# Reading a nanobody interface, change by change

The starting design is a 126-residue nanobody that sits across strands and neighbouring loops of an immunoglobulin-like domain-containing protein from Atopococcus tabaci. All structures and binding effects here are computed, not measured.

Target sequence: MSVPERENEPTVANDNKKKPVIEAGDIQLKAGMKYDLLVGVSATDWKGRDISRNIHILGKENLDMNKEGVYFIEYWVMDDEEVFAKKSIKVIIE

Starting binder: QVQLVESGGGPVEAGGSLRLSCAASGRGVSSYNIAWFRQAPGKEREFLSVLGARYGRASIADSVKGRFTMSRDPAKITVYLQMNGLKPEDTAVYYCAALKRVPGGGGPSGPWEVDWGQGTQVTVSS

Predicted starting complex, target first:
Amino acid sequence: MSVPERENEPTVANDNKKKPVIEAGDIQLKAGMKYDLLVGVSATDWKGRDISRNIHILGKENLDMNKEGVYFIEYWVMDDEEVFAKKSIKVIIE
Amino acid sequence: QVQLVESGGGPVEAGGSLRLSCAASGRGVSSYNIAWFRQAPGKEREFLSVLGARYGRASIADSVKGRFTMSRDPAKITVYLQMNGLKPEDTAVYYCAALKRVPGGGGPSGPWEVDWGQGTQVTVSS
Repeated sequence: MSVPERENEPTVANDNKKKPVIEAGDIQLKAGMKYDLLVGVSATDWKGRDISRNIHILGKENLDMNKEGVYFIEYWVMDDEEVFAKKSIKVIIE
Repeated sequence: QVQLVESGGGPVEAGGSLRLSCAASGRGVSSYNIAWFRQAPGKEREFLSVLGARYGRASIADSVKGRFTMSRDPAKITVYLQMNGLKPEDTAVYYCAALKRVPGGGGPSGPWEVDWGQGTQVTVSS
């Protein structure tokens, strides 16, 4: 039952767990509109539990709601077993 | 609240390997999930991987799965990104980030607090 302490044998991650599912779609908005990017966005873990409260938004800093363009943002979530999922969506500002 | 120091970037030839390190320190650092992102010139910041603080579980982005792996020194709060089979397209500034779920949070981006490192440049020549 001894596990040697080592600093040159890092722990290798296990990536075979079932992922949560994020539900989100592309968005089309008129320039200058205010929009809550979490409205209509949800996440469910592999056991069917609602984990939408844990969703985080990445890429908001690149989104200029006052400037026409095509932008990308990501939603990401980690469940209580530390399994990660993400979903990228397109935001079209006209 | 958490300080992150990336190291290990630099020039590398295509097909080569690099190992990036993220040394995390500060109050409560053991409770933060540690992630890697990159940002190539003219592109959005891209998620690469995250290592969970509680169970040590990692998730790797599909775009780099099979080439990049994530690991941790169990005696230290240092997280590594091993990058193999590097391509010119992997040229980017690589950032580590510390992520903590804030209880009762409801901020504009969600319930997570994100602290970014300063980044380390990786340049892959052909």

Numbering is sequential along each chain, with no antibody scheme. The binder's CDR2 loop gathers around target Glu82, its CDR3 loop lies by target Asn54, His56 and Trp76, and its framework covers target Leu58 and Phe84.

## Round 1: W112Y

In CDR3, Trp112 packs against target His56 and Met78 and hydrogen-bonds to the target's Asn54 backbone. Does W112Y make a better or a worse binder?

Result: Neither; predicted binding stays comparable, and the starting design remains the current lead. Tyr112 keeps only the His56 contact, and the pose shifts, costing binder Pro108 and Ser109 their backbone hydrogen bonds.

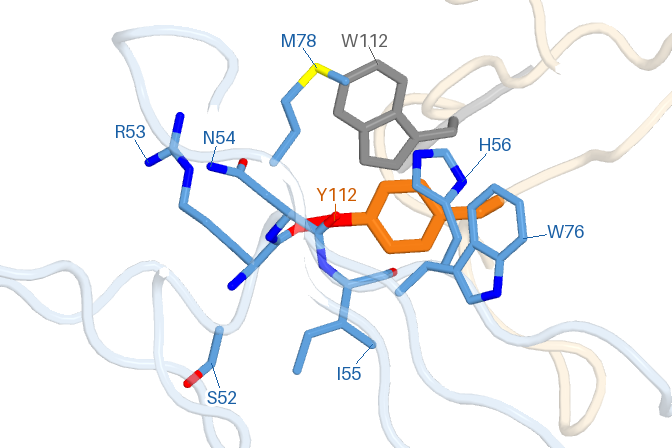
W112Y, old side chain gray and new orange, with target Asn54, His56 and Met78 in blue. In every panel, a dashed line is a polar contact in that particular model; some don't hold up in repeat predictions, and the text doesn't count them.

## Round 2: P111F

CDR3's Pro111 rests on target Asn54. Does the P111F variant hold the target more tightly?

Result: Seemingly not; its predicted grip loosens. No reliable pose emerges, but proline's rigid ring may help shape the loop.

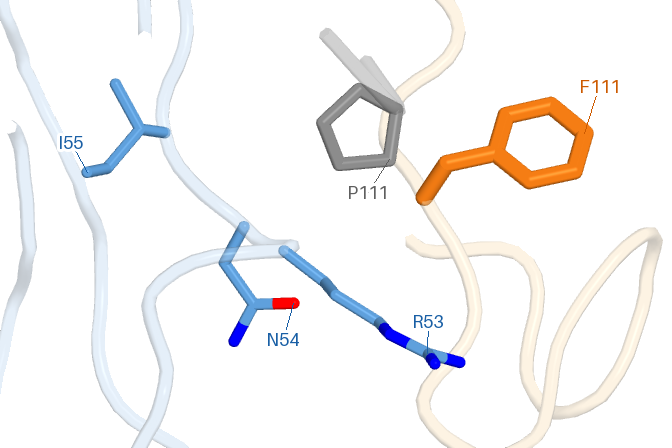
P111F beside target Arg53, Asn54 and Ile55.

## Round 3: G52R

Gly52 in CDR2 grazes target Glu82. How does G52R alter the interaction?

Result: The predicted interaction is diminished, and the pose is uncertain. Despite the nearby opposite charge, arginine may lack room.

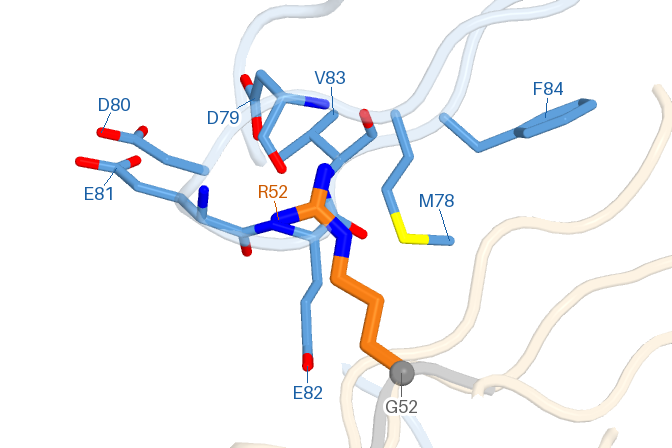
G52R laid onto the earlier pose, near target Met78 and Glu82.

## Round 4: V114I

CDR3's Val114 lies against target His56. Does V114I make a better binder?

Result: Yes, in the prediction, and it becomes the current lead. Ile114 still meets His56, now joined by binder Pro111. Binder Trp112 loses its bond to target Asn54, but binder Arg101 no longer crowds the like-charged target Arg53. The extra methylene may seat the loop more comfortably.

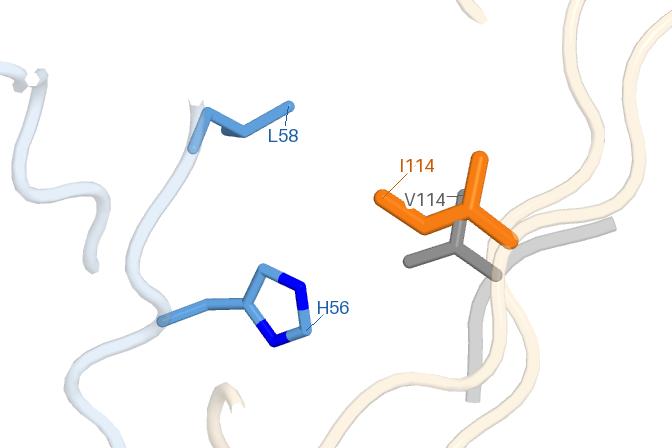
V114I with target His56 and Leu58.

## Round 5: P111E

Binder Pro111 now touches target Asn54 and His56. How would P111E fare against the current lead?

Result: Likely worse. Glu111 finds no lasting partner, the pose shifts, and hydrogen bonds to target Ile57 and Lys60 disappear, again suggesting that proline supports the loop.

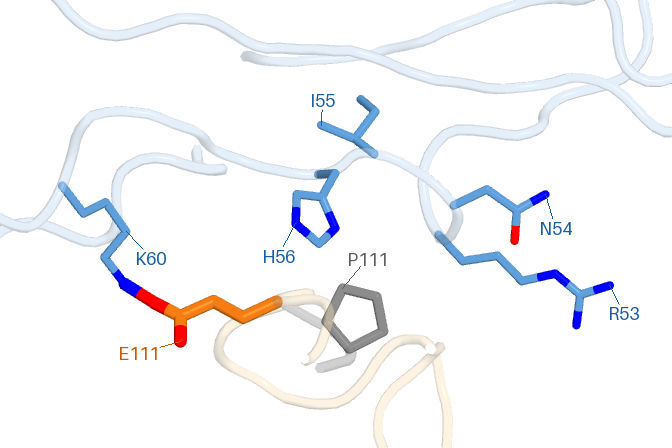
P111E near target Asn54, His56 and Lys60.

## Round 6: S109G

CDR3's Ser109 bonds backbone to backbone with target Ile57. Is the S109G variant a better or a worse binder?

Result: A far worse one, by prediction, with no dependable pose. Glycine can make the same bond, so added flexibility may be the cost in this version of the loop.

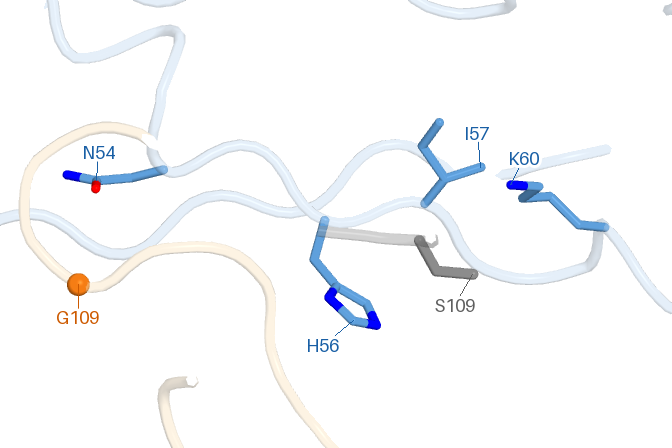
S109G laid onto the earlier pose, by target Ile57 and Lys60.

## Round 7: G52S

Binder Gly52 only brushes target Glu82. Does G52S tighten the hold?

Result: Seemingly not; the predicted grip loosens greatly, and placement is unclear. Even a small side chain may crowd this site or disfavor a backbone shape that glycine permits.

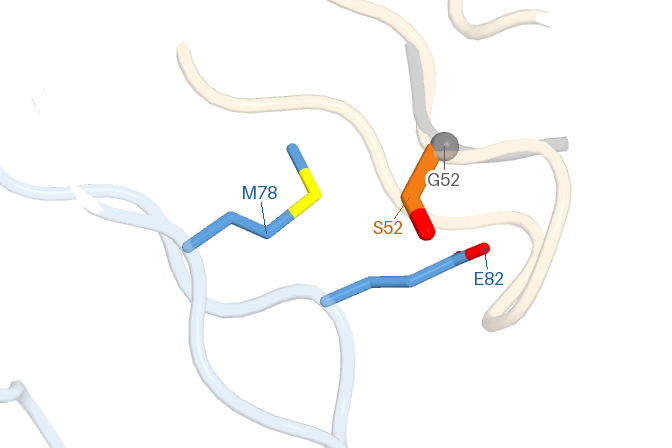
G52S laid onto the earlier pose, by target Met78 and Glu82.

## Round 8: Y55E

CDR2's Tyr55 lies against target Glu81 and Glu82, its backbone bonding to the latter. What does Y55E do to the interaction?

Result: The computed interaction is greatly diminished. No trustworthy pose remains, though repulsion among the glutamates is a plausible cause.

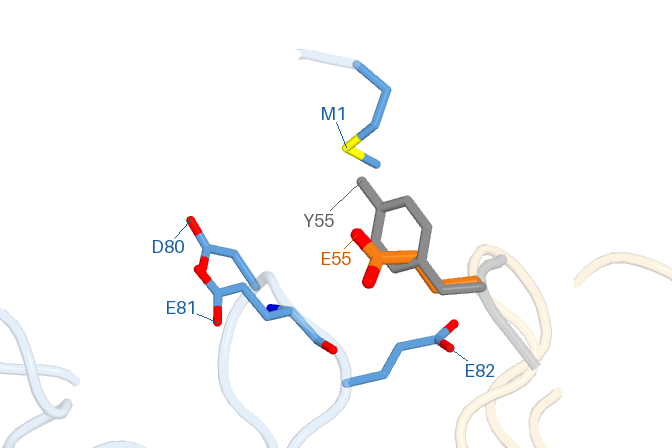
Y55E laid onto the earlier pose, facing target Asp80, Glu81 and Glu82.

## Round 9: P108I

The backbone of CDR3's Pro108 hydrogen-bonds to target Lys60. Does P108I improve the binder?

Result: No, it is predicted to be far worse, with an unresolved pose. Isoleucine may fail to hold the turn that presents this backbone.

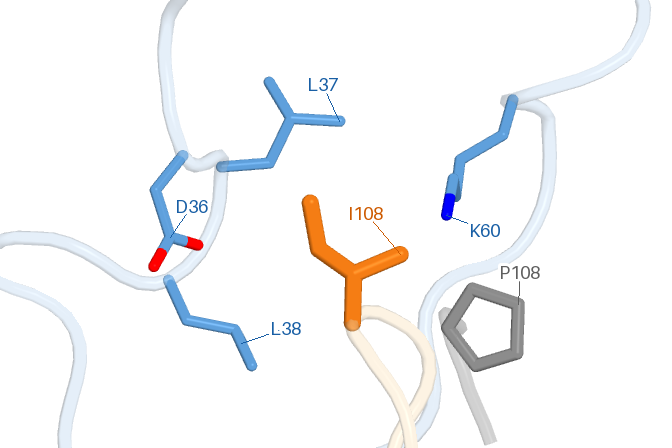
P108I near target Leu38 and Lys60.

## Round 10: W112Y

With V114I present, binder Trp112 touches target His56, Trp76, Met78 and Phe84, and its backbone bonds to His56. How would W112Y fare against the current lead?

Result: Likely better, and the change is kept. Tyr112 retains the bond and the packing with His56 and Trp76. Contacts are only lost, so they do not explain the gain, but the contrast with round 1 suggests that it depends on binder Ile114.

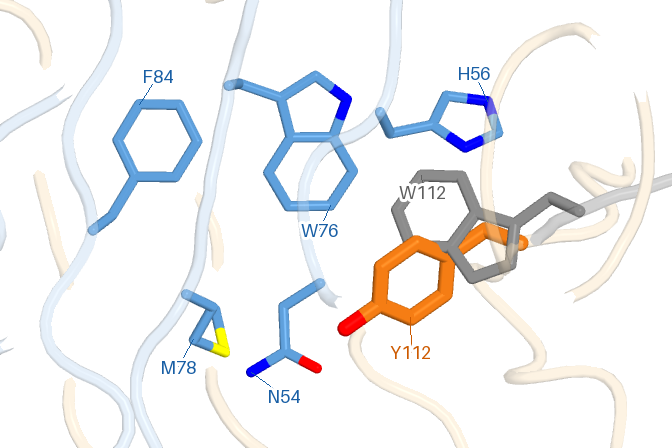
W112Y among target His56, Trp76, Met78 and Phe84.

## Round 11: S59I and S109W

CDR2's Ser59 touches target Phe84 and bonds to its backbone, while binder Ser109 bonds to target His56, Ile57 and Lys60. Do S59I and S109W make a better or a worse binder?

Result: A far worse binder is predicted, without a credible pose. Either bulky replacement could disrupt a serine's hydrogen bonds.

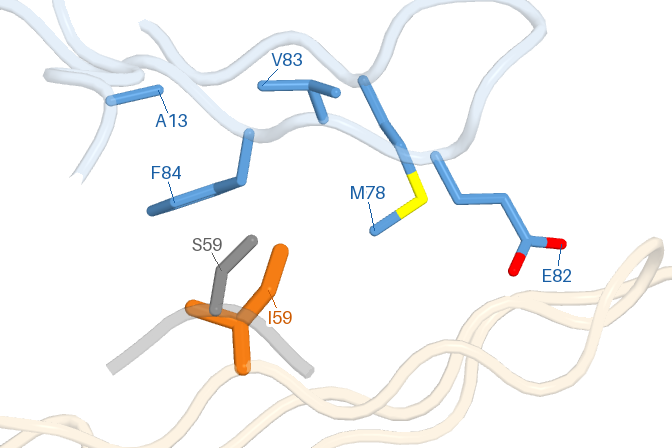
S59I beside target Val83 and Phe84.

## Round 12: G110L and Y112R

CDR3's Gly110 skims target Leu38, Ile55 and His56, while Tyr112 contacts target His56 and Trp76. Do G110L and Y112R tighten the hold?

Result: Seemingly not; the modelled grip loosens. Leu110 merely grazes Leu38, and Arg112 keeps His56 but trades Trp76 for a bond to the target's Arg53 backbone. The shifted pose gains packing elsewhere, perhaps too little to offset lost bonds to target Phe84 and Asn54.

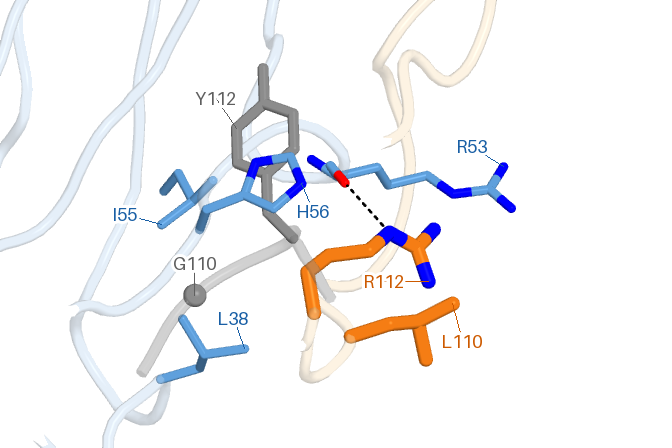
Y112R and G110L near target Leu38, Arg53 and His56, with the old binder laid onto the new pose.

## Round 13: G52T and Y112F

Binder Gly52 borders target Glu82, and binder Tyr112 meets target His56 and Trp76. How do G52T and Y112F alter the interaction?

Result: It is predicted to be greatly diminished, with no settled pose. Earlier changes at Gly52 cast suspicion on threonine, but losing tyrosine's hydroxyl may also matter.

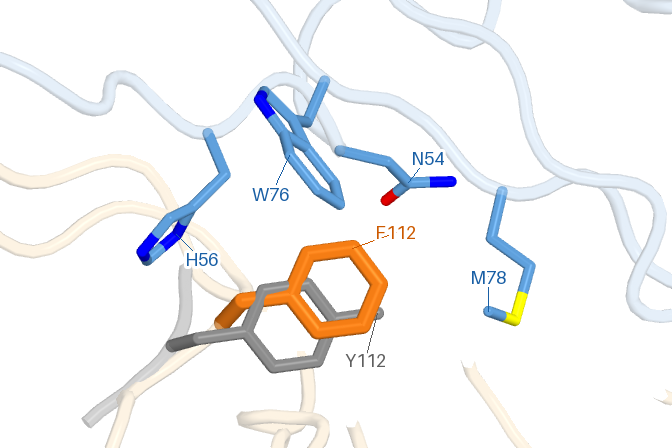
Y112F with target His56 and Trp76.

## Round 14: Y55N and R101Y

Binder Tyr55 covers target Glu81 and Glu82, while CDR3's Arg101 bonds to target Asn54 near target Arg53. Do Y55N and R101Y make a better binder?

Result: No, a far worse one is expected, and its pose is doubtful. Losing the ring's packing or arginine's bond may outweigh any relief of charge repulsion.

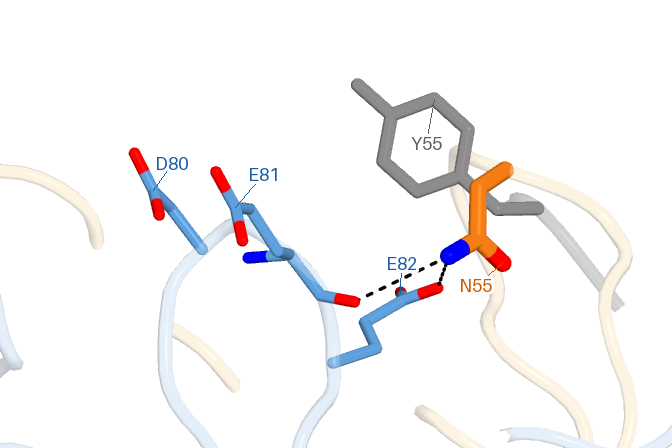
Y55N facing target Asp80, Glu81 and Glu82.

## Round 15: G56N and P108D

Through their backbones, CDR2's Gly56 bonds to target Glu82 and CDR3's Pro108 to target Lys60. How would G56N with P108D fare against the current lead?

Result: Likely far worse, with no clear placement. Either change could distort its loop, even though aspartate might attract the lysine.

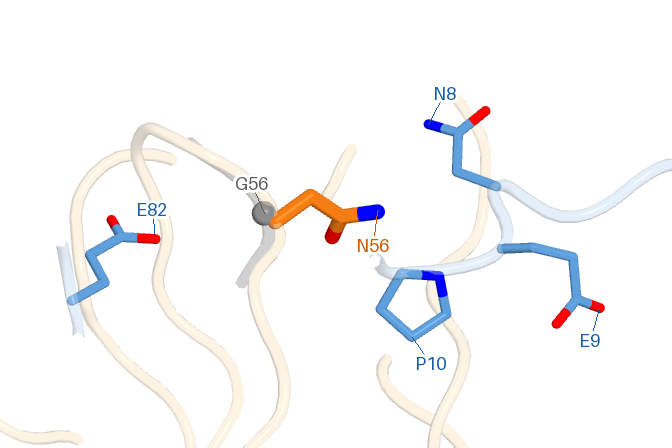
G56N near target Pro10 and Glu82.

## Round 16: L99F and S109G

In CDR3, Leu99 rests on target Trp76, and Ser109 bonds to target His56, Ile57 and Lys60. Do L99F and S109G give a better or a worse binder?

Result: A better one, by prediction, and both are kept. Phe99 spans His56 and Trp76, while Gly109's backbone bonds to Lys60. The pose shifts, bringing binder Phe37 onto Trp76 and binder Lys100 to His56, but breaking bonds to target Phe84 and Asn54. Since S109G alone hurt an earlier lead, broader aromatic packing may favor a pose that accommodates glycine, although L99F is never tested alone.

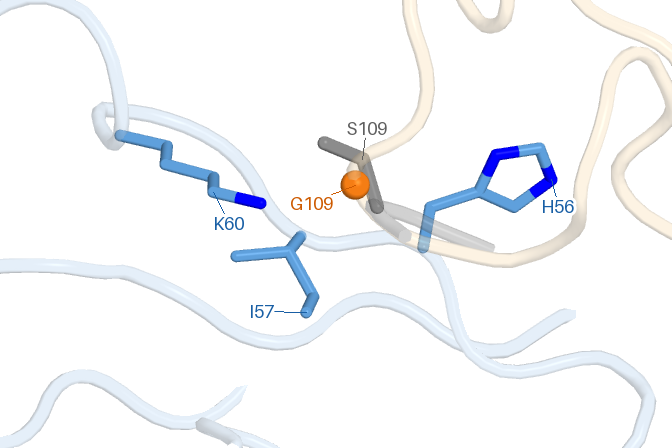
S109G beside target His56, Ile57 and Lys60.

## Round 17: N33S

Asn33 in CDR1 leans on target Met78. Does the N33S variant hold on more tightly?

Result: Seemingly not; its predicted grip loosens sharply. Ser33 only brushes target Glu82, and the binder shifts, losing CDR2 contacts with target Pro10 and Thr11. Serine may be too short to brace against Met78.

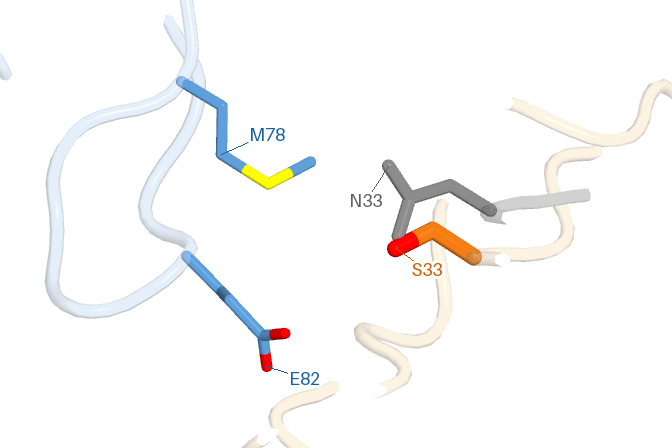
N33S with target Met78 and Glu82.

## Round 18: N33S and I34L

Binder Asn33 touches target Met78, while its CDR1 neighbour Ile34 has no consistent target contact. How do N33S and I34L alter the interaction?

Result: The computed interaction is greatly diminished, leaving no reliable pose. I34L apparently cannot compensate for the shorter serine.

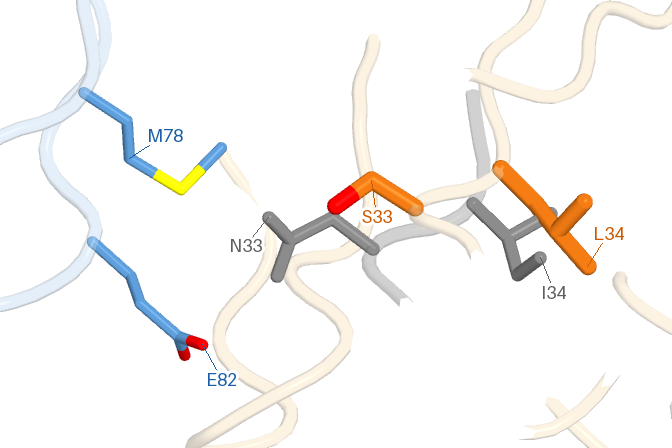
N33S and I34L with target Met78 and Glu82.

## The final design and what the target wants

The best design comes from round 16 and carries L99F, S109G, W112Y and V114I. It is predicted to bind far better than the start, with moderate confidence in its interface.

Final binder: QVQLVESGGGPVEAGGSLRLSCAASGRGVSSYNIAWFRQAPGKEREFLSVLGARYGRASIADSVKGRFTMSRDPAKITVYLQMNGLKPEDTAVYYCAAFKRVPGGGGPGGPYEIDWGQGTQVTVSS

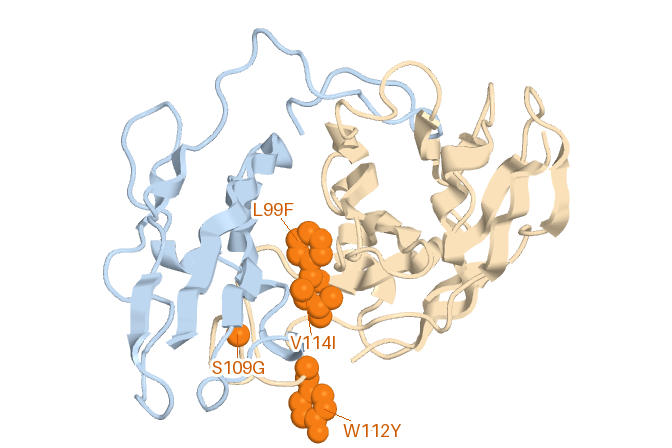
The final complex, target pale blue and binder pale orange, with changed side chains as orange spheres.

The predictions favor aromatic and hydrophobic cover for target His56, Leu58, Trp76, Met78 and Phe84, supplied by binder Phe37, Phe47, Val50, Phe99 and Ile114, with Asn33 against Met78. At the target's acidic Glu81 and Glu82, they favor CDR2 backbone hydrogen bonds, glycine at binder position 52 and probably 56, and tyrosine at 55.

In CDR3, they favor keeping Pro108 and Pro111. Tyr112 and Gly109 depend on their surroundings, and Tyr112 has no clear contact in the final pose. The changes to avoid, by these predictions, are adding a side chain at 52, placing a negative charge at 55, shortening Asn33 and replacing either proline.